# Side-chain substitutions in a minibinder against a Chloroflexota redoxin

The target is a redoxin domain-containing protein from Chloroflexota, and the sequence used may be a single domain of it. Its binding site combines a largely hydrophobic stretch near the N-terminus, a basic patch, a pair of aspartates flanking a tyrosine, and the C-terminal tail.

Target sequence: MELTPKLPLHKIVPLFTLPDKHGEPLNLAKQRGRNHLALLIFGPDIQPRAYLQELAASAEAWKQLPARGLVVVPDEDSAGALGSLPFSVLIDGAGRVRNQFLPAGAVAGVFALDRYGDLYHQWLVSNAAALPSATEIDGWLQAISMQCSI

Starting 92-residue binder: MKKIKDLSKEELVEAAKKTLKRETGLELDEKDSNIESVDVGLDMNGEKLYAYIEITVKPPIVLENKPDNVQSDVVEGETNIVIKLDDEEVNQ

This is the structural model for those sequences.
Amino acid sequence: MELTPKLPLHKIVPLFTLPDKHGEPLNLAKQRGRNHLALLIFGPDIQPRAYLQELAASAEAWKQLPARGLVVVPDEDSAGALGSLPFSVLIDGAGRVRNQFLPAGAVAGVFALDRYGDLYHQWLVSNAAALPSATEIDGWLQAISMQCSI
Amino acid sequence: MKKIKDLSKEELVEAAKKTLKRETGLELDEKDSNIESVDVGLDMNGEKLYAYIEITVKPPIVLENKPDNVQSDVVEGETNIVIKLDDEEVNQ
């Protein structure tokens, strides 16, 4: 099944503010200018723990770019099930953020953003086997980080 | 003919405010808004410049008709707005 993206490439993604596991808000607009982002958004019909644990090995390499991971999950139970990760984990309880990013039929999406929030690549998936490898994500984050700045 | 590479930060802010008013109808009052950042960057190929302007507005407002180059988020007590400009937009 082909998934039709909601978001255009090379445009700023929707902004949001979501609580982390401790109820502390993370405001996407305030992350700008520092790190490129791997934004990983999961709906309720996928269990991302094993995948995110595999990606965790990449977190240190991403810091050198610089880049970081932001994980969005649908509820507190999902966040609790992830255990300790070197990523910020945010809770999208109302579903507003995943509805803005994920098209119908997608259970998850991975979005490669530059440090200003522009979307350079997205992987939209209908099942866990289609999620991008750490190598694929790293390749896009490295390409983004090689941009010249004025 | 204006180009991003030749504009000051102040000129970029004014272009962002003009774009915001044109695209969304919002006219910012200086007492109700703050410029959080003005940045200029290159696209992935290093060929095209973009400007990024972040504005906060208090008290908060809701933008209803956002084009692709304007994004906003309502946070308790304020609205965050980010505007992305290219050379065409600074000439409008």
């Amino acid at each position: 099944m082909e998934l039709t993206p909601k978001l255009p490439l090379h445009k700023i993604v929707p902004l949001f503010t979501l609580p982390d596991k401790h109820g502390e808000p993370l405001n996407l607009a305030k992350q700008r200018g520092r790190n490129h982002l791997a934004l990983l958004i999961f709906g309720p019909d996928i269990q991302p723990r094993a995948y995110l644990q595999e990606l965790a090995a990449s977190a240190e390499a991403w810091k050198q770019l610089p880049a970081r991971g932001l994980v969005v999950v649908p509820d507190e139970d999902s966040a609790g099930a992830l255990g300790s990760l070197p990523f910020s984990v945010l809770i999208d309880g109302a579903g507003r953020v995943r509805n803005q990013f994920l098209p119908a039929g997608a259970v998850a999406g991975v979005f490669a953003l530059d440090r200003y929030g522009d979307l350079y690549h997205q992987w939209l998936v209908s099942n866990a086997a289609a999620l991008p490898s750490a190598t694929e994500i790293d390749g896009w984050l490295q390409a983004i980080s090689m941009q010249c700045s004025i | 003919m204006k180009k991003i590479k030749d504009l000051s930060k102040e000129e970029l802010v004014e272009a962002a405010k003009k774009t915001l008013k044109r695209e969304t109808g919002l006219e910012l009052d200086e007492k109700d808004s703050n410029i959080e950042s003005v940045d200029v960057g290159l696209d992935m190929n290093g060929e095209k410049l973009y400007a990024y302007i972040e504005i906060t507005v208090k008290p908060p407002i809701v933008l209803e008709n956002k084009p692709d180059n304007v994004q906003s988020d309502v946070v308790e007590g304020e609205t965050n707005i980010v505007i992305k400009l290219d050379d065409e937009e600074v000439n409008q």

The binder meets this site with four strands. All structures are computed, and every change in binding reflects how a prediction rates the interface, with nothing measured. Each mutant carries two substitutions in the binder and is compared with the best design so far, from which it is made.

## Asp68 to Asn, Lys84 to Arg

Binder Asp68, in a loop, rests against target Lys11. Lys84, on the binder's fourth strand, forms a salt bridge with target Asp118, hydrogen-bonds to the His10 backbone and touches Ile12. The calculation strongly disfavors the mutant and finds no reliable bound arrangement. Arginine keeps the charge but may fit poorly, though the change at 68 could also be responsible.

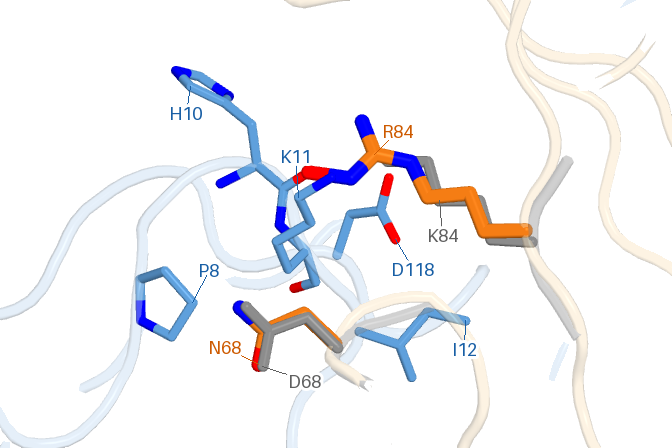
Lys84 to Arg and Asp68 to Asn near target His10, Lys11 and Asp118, with old side chains gray, new ones orange and target residues blue. Here and below, any dashes link polar atoms that lie close in one sampled model; the text counts only contacts that most of the models share.

## Asp39 to Glu, Tyr52 to Ile

On the binder's first strand, Asp39 pairs with target Arg32 and touches Tyr116. On its second, Tyr52 lies against target Tyr116 and hydrogen-bonds to Asp118. This mutant is expected to be a much weaker binder, and its placement is uncertain. Isoleucine has neither ring nor hydroxyl, a plausible cost, but the longer acid may contribute.

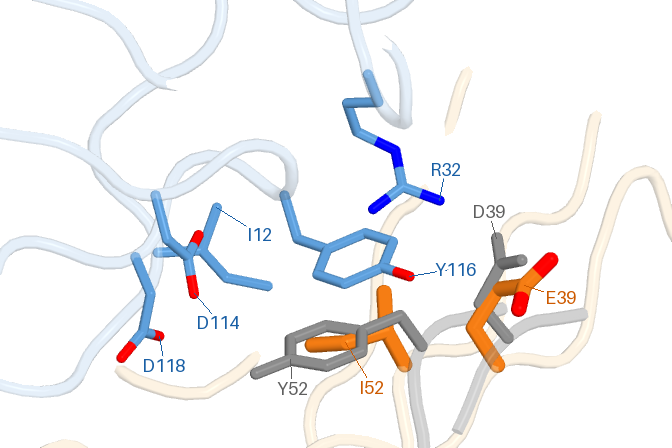
Tyr52 to Ile and Asp39 to Glu near target Arg32, Tyr116 and Asp118.

## Asp43 to Arg, Asn80 to Thr

Binder Asp43, on the first strand, only grazes target Tyr120 and Gln147. Binder Asn80, on the fourth, hydrogen-bonds to target Asn27 and touches Ala29. The mutant comes out ahead in the prediction, and both substitutions are kept.

Arg43 forms a salt bridge with target Asp114, lies against Tyr116 and hydrogen-bonds to Ser149 and the Ile144 backbone, despite the like charge of nearby Arg115. Binder Leu42 and Met44 gain backbone hydrogen bonds with target Ile150 and Cys148. Thr80 keeps only the Ala29 contact, and other losses include the salt bridge from binder Glu36 to target Lys30. Closer pairing with the target's tail probably outweighs these, although neither substitution is tested alone.

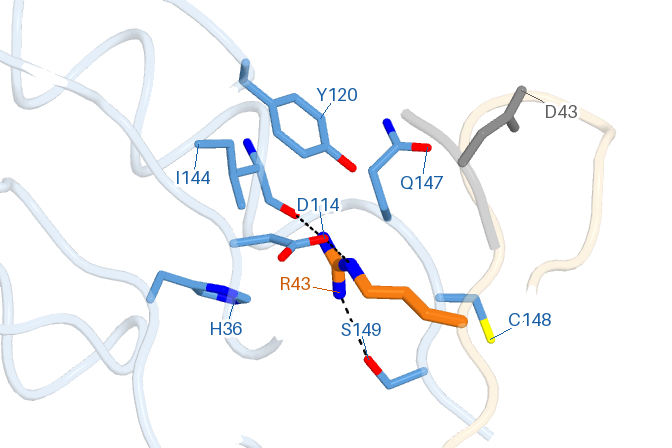
Asp43 to Arg near target Asp114, Ile144 and Ser149, with the old binder laid onto the new pose.

## Met44 to Phe, Asn45 to Asp

On the first strand, binder Met44 nestles against target Cys148, and binder Asn45 touches target Tyr120. The pair is predicted to diminish binding. Phe44 retains the backbone bond to Cys148 but loses the packing, while Asp45 trades Tyr120 for a backbone hydrogen bond to target Gln147. The lost packing or the added negative charge may be the cost.

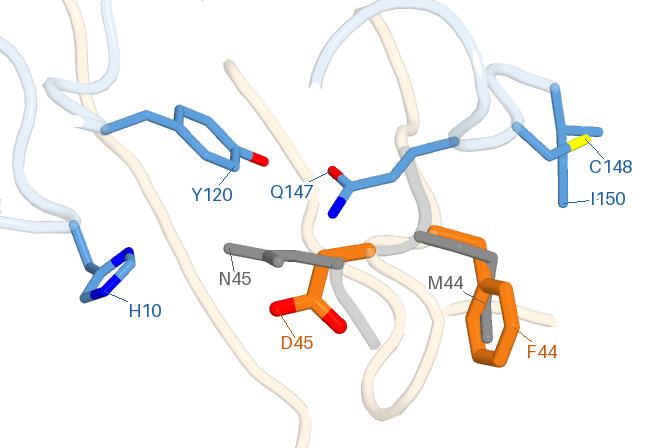
Met44 to Phe and Asn45 to Asp near target Tyr120, Gln147 and Cys148.

## Asp39 to Glu, Gln71 to Glu

Binder Asp39 now has no steady partner. Gln71, on the binder's third strand, hydrogen-bonds to the target Ile12 backbone and covers Ile12, Val13 and Leu15. By the score, the mutant is far inferior. Glu39 merely brushes target Arg32, and Glu71 stays packed but loses the hydrogen bond. Glutamate lacks the amide donor, and its charge probably suits this hydrophobic stretch poorly.

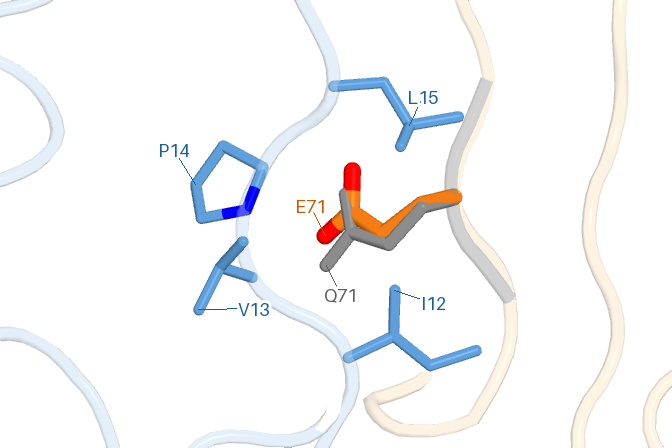
Gln71 to Glu beside target Ile12, Val13, Pro14 and Leu15.

## Leu42 to Gln, Asp73 to Trp

Binder Leu42 pairs its backbone with target Ile150. Binder Asp73, on the third strand, touches target Leu15 and Phe16 and hydrogen-bonds to the side chain and backbone of Thr17. The mutant falls far behind in the prediction, with no dependable pose. Bulky tryptophan probably cannot reproduce the bonds to Thr17, though its effect is not isolated.

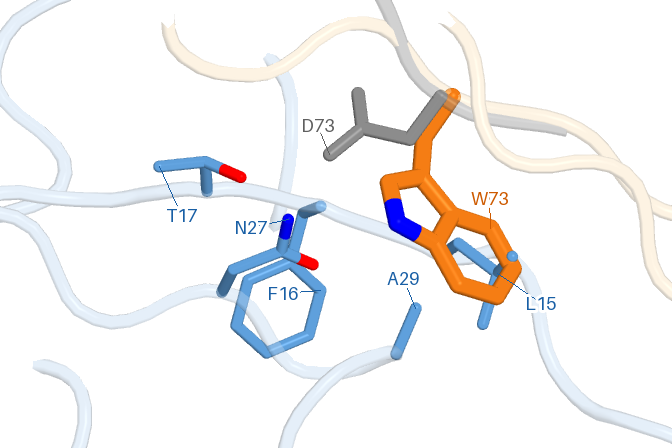
Asp73 to Trp near target Leu15, Phe16 and Thr17, with the mutant laid onto the earlier design's pose.

## Asn45 to Gln, Val75 to Ala

Binder Asn45 touches target Tyr120, and Val75, on the binder's third strand, touches target Thr17. The calculation favors this mutant, which becomes the best design so far. Both new residues keep those partners, and binder Glu76 now reaches target Pro25. A smaller side chain at 75 may let the adjoining loop settle closer.

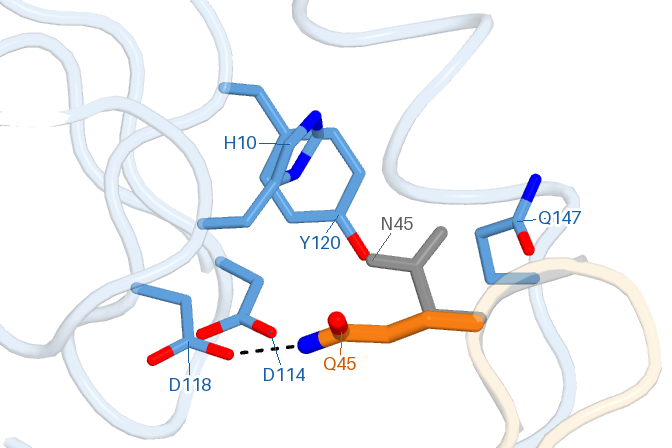
Asn45 to Gln near target His10, Asp118 and Tyr120.

## Asn34 to Gly, Glu76 to Gly

Both positions lie in binder loops, where Asn34 has no lasting contact and Glu76 touches target Pro25. The score is essentially unchanged, and the substitutions are not kept. Neither glycine engages the target, suggesting that the Pro25 contact is worth little.

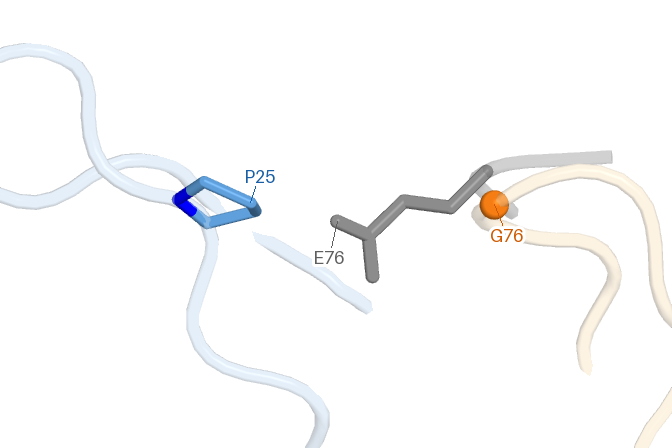
Glu76 to Gly beside target Pro25.

## Arg43 to Phe, Tyr52 to Phe

Binder Arg43 links target Asp114 to the tail, while binder Tyr52 contacts target Ile12 and Tyr116 and hydrogen-bonds to Asp118. Predicted binding drops sharply, and no convincing complex emerges. Phenylalanine can supply neither residue's side-chain hydrogen bonds, so either loss could matter.

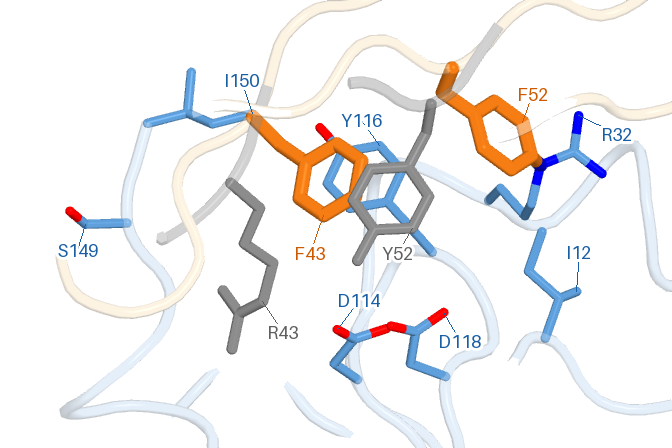
Arg43 to Phe and Tyr52 to Phe near target Asp114, Tyr116 and Asp118.

## Arg43 to Asp, Met44 to Phe

Binder Arg43 pairs with target Asp114, and binder Met44 with target Cys148. The mutant comes out about level and is not carried forward. Asp43 sits near the like-charged Asp114 but forms a salt bridge with target Arg115. Phe44 leans on target Ile150, which loses its backbone bond to binder Leu42. This mixed-charge patch appears able to accept either sign, at least with Phe44 alongside.

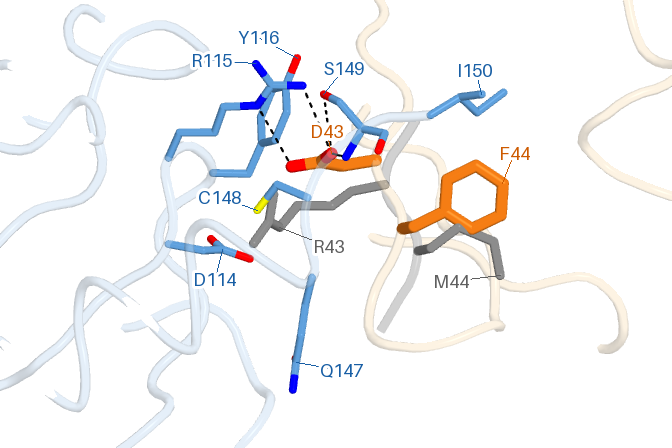
Arg43 to Asp and Met44 to Phe near target Asp114, Arg115 and Ile150.

## Leu42 to Ile, Ala75 to Leu

Binder Leu42 bonds to the backbone of target Ile150, and binder Ala75 sits against target Thr17. The mutant is heavily disfavored by the calculation. Ile42 keeps its bond and adds packing on Ile150. Leu75 leaves Thr17 for target Pro25 and Asn27, and binder Glu76 loses Pro25. Extra bulk at 75 may displace the loop, though the contacts hardly explain so large a drop.

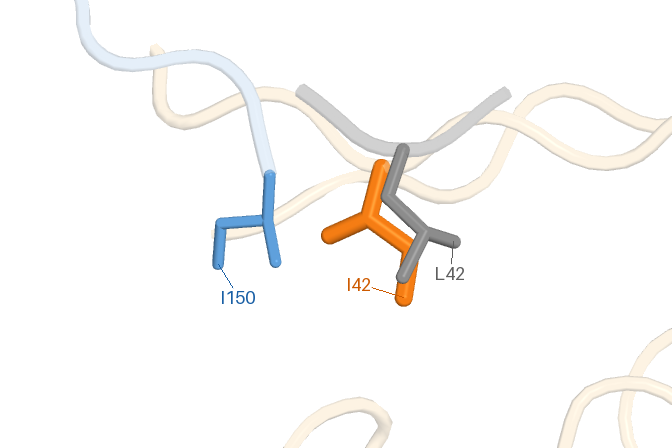
Leu42 to Ile beside target Ile150.

## Arg43 to Gln, Lys84 to Ala

Binder Arg43 and Lys84 form salt bridges with target Asp114 and Asp118, respectively. A much weaker binder is expected, and the model cannot place it with confidence. Removing both positive charges that face these aspartates is the likely cause.

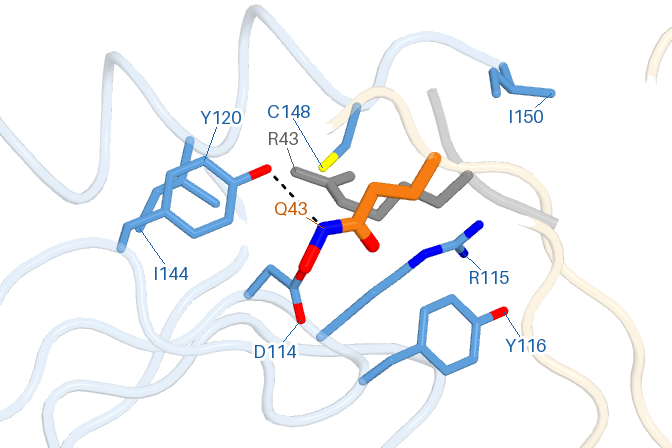
Arg43 to Gln near target Asp114, Arg115 and Tyr116.

## Gly46 to Ser, Asp73 to Ser

Binder Gly46, in a loop, makes a backbone hydrogen bond to target Gln147, while binder Asp73 holds target Thr17. This mutant is inferior by the score. Ser46 preserves its bond, but Ser73 touches only target Leu15. Serine is probably too short to replace aspartate's hydrogen bonds to Thr17.

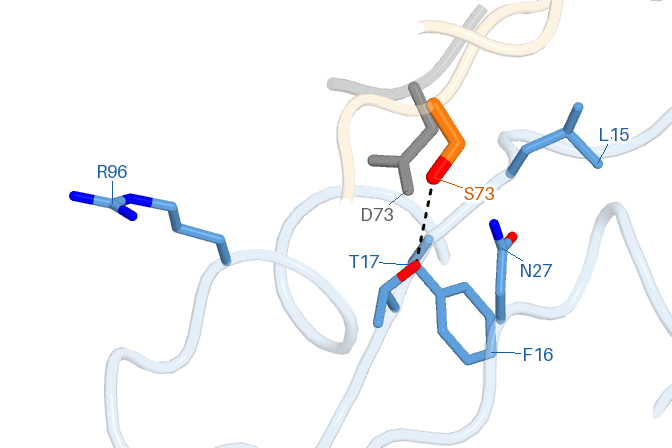
Asp73 to Ser near target Leu15, Phe16 and Thr17.

## Leu42 to Phe, Asp68 to Glu

Binder Leu42 pairs with target Ile150, and binder Asp68 touches target Lys11. The substitutions are predicted to diminish binding greatly, leaving no trustworthy pose. Both enlarge a side chain, but there are no reliable contacts to show which is at fault.

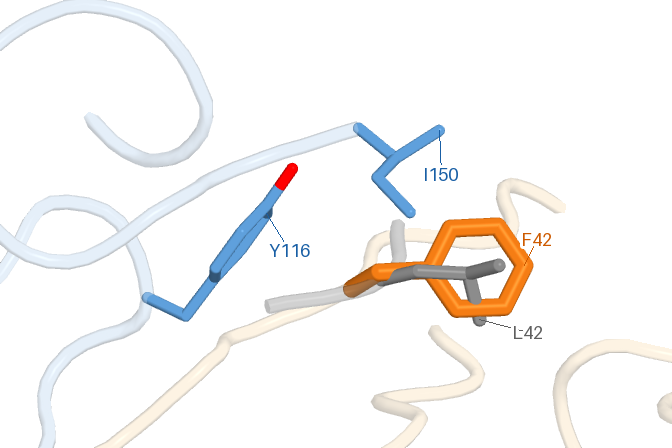
Leu42 to Phe near target Tyr116 and Ile150, with the mutant laid onto the earlier design's pose.

## Tyr50 to His, Glu54 to Asp

On the binder's second strand, Tyr50 has no steady target contact, and Glu54 forms salt bridges with target Lys30 and Arg32. The pair is predicted to boost binding and is carried forward. His50 also stays out of contact, while Asp54 keeps only the bridge to Arg32. The contacts do not explain the gain, though a shorter acid might pair at less cost in flexibility.

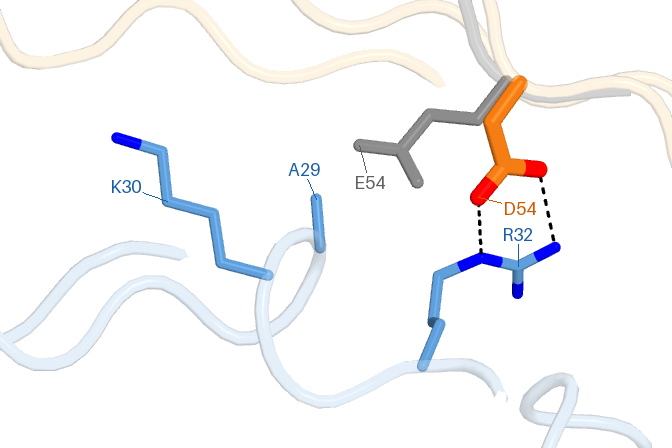
Glu54 to Asp near target Ala29, Lys30 and Arg32.

## Tyr52 to Ile, Lys84 to Phe

Binder Tyr52 and Lys84 both touch target Ile12 and make polar bonds to Asp118. The mutant comes out far behind in the prediction, without a well-defined binding mode. Two hydrophobic replacements would probably leave Asp118 covered but deprived of these polar partners.

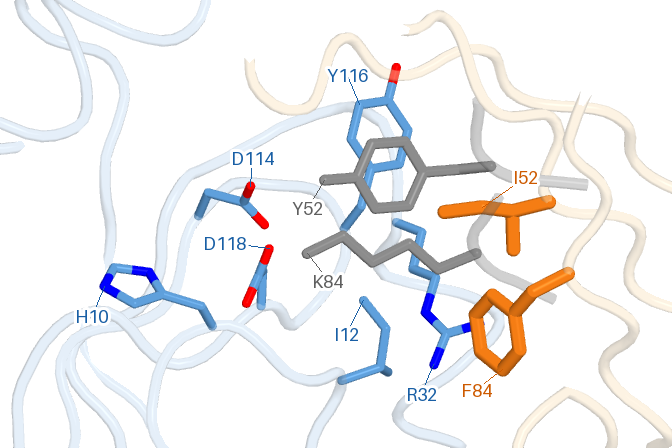
Tyr52 to Ile and Lys84 to Phe near target Ile12, Tyr116 and Asp118.

## Leu42 to Gln, Glu76 to Tyr

Binder Leu42 has both packing and a backbone bond with target Ile150, while binder Glu76 now only skims target Pro25 and Asn27. The calculation is about indifferent, so the best design so far stands. Gln42 keeps the packing but loses the bond, Tyr76 lies on target Thr17 and Pro25, and binder Val82 loses target Ile12. These gains and losses may cancel.

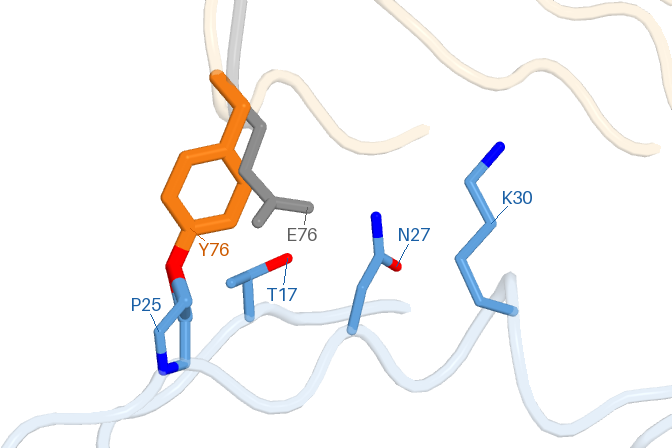
Glu76 to Tyr near target Thr17, Pro25 and Asn27.

## Gly46 to Met, Glu78 to Asp

Binder Gly46 bonds through its backbone to target Gln147, and Glu78, on the binder's fourth strand, forms a salt bridge with target Lys30. The mutant is expected to be a weaker binder. Met46 trades Gln147 for target His10, and Asp78 scarcely reaches Lys30. Binder Gln45 gains target Tyr120, while binder Ala75 loses target Thr17. The lost polar bonds probably outweigh the new packing.

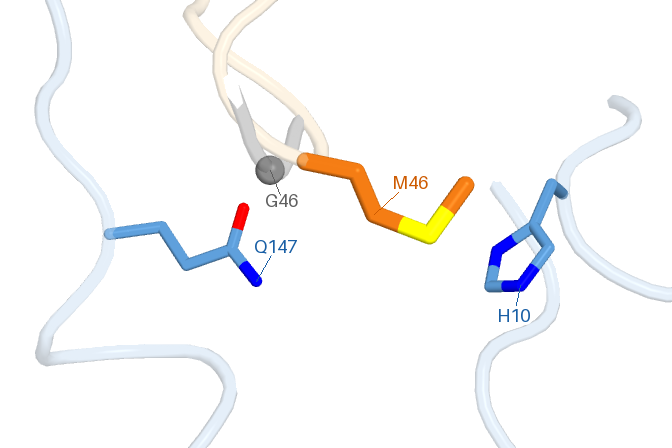
Gly46 to Met near target His10 and Gln147.

## The retained substitutions and what the target wants

The best design overall is the Tyr50 to His, Glu54 to Asp mutant, which also carries Asp43 to Arg, Asn80 to Thr, Asn45 to Gln and Val75 to Ala. It is far superior to the start by the score, and its interface is predicted with confidence.

Final sequence: MKKIKDLSKEELVEAAKKTLKRETGLELDEKDSNIESVDVGLRMQGEKLHAYIDITVKPPIVLENKPDNVQSDVAEGETTIVIKLDDEEVNQ

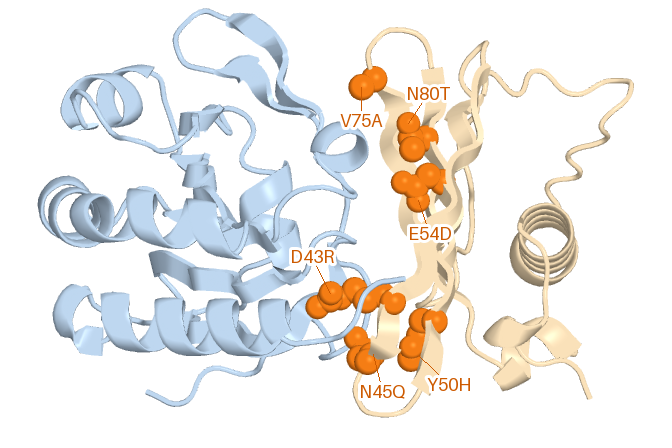
The whole final complex, with the target pale blue, the binder pale orange and side chains that differ from the start as orange spheres.

Because substitutions come in pairs, preferences at single positions are inferences. The predictions favor polar partners around target Asp118, supplied by binder Tyr52 and Lys84 and, in the final design, a hydrogen bond from Gln45. Every mutant that alters 52 or 84 falls far behind, even with a conservative replacement.

Along the target's N-terminal stretch, the predictions favor a neutral amide at binder position 71, aspartate at 73 to bond with target Thr17, and a small residue at 75. Binder Val82, never varied, covers target Ile12 and Leu15, and both mutants that alter binder Asp68 fare badly. At the basic patch, the favored arrangement is a short acid at binder 54 for target Arg32 and a longer one at 78 for target Lys30.

The target's tail is held largely by backbone bonds from binder Leu42, Met44 and Gly46. Between them, position 43 appears to want a charge: arginine for target Asp114 or, alongside binder Phe44, aspartate for target Arg115. Binder loop positions 34 and 76 look tolerant. The predictions argue against stripping polar partners from the target's aspartates, putting an acid at binder 71, or adding bulk at 73 and 75.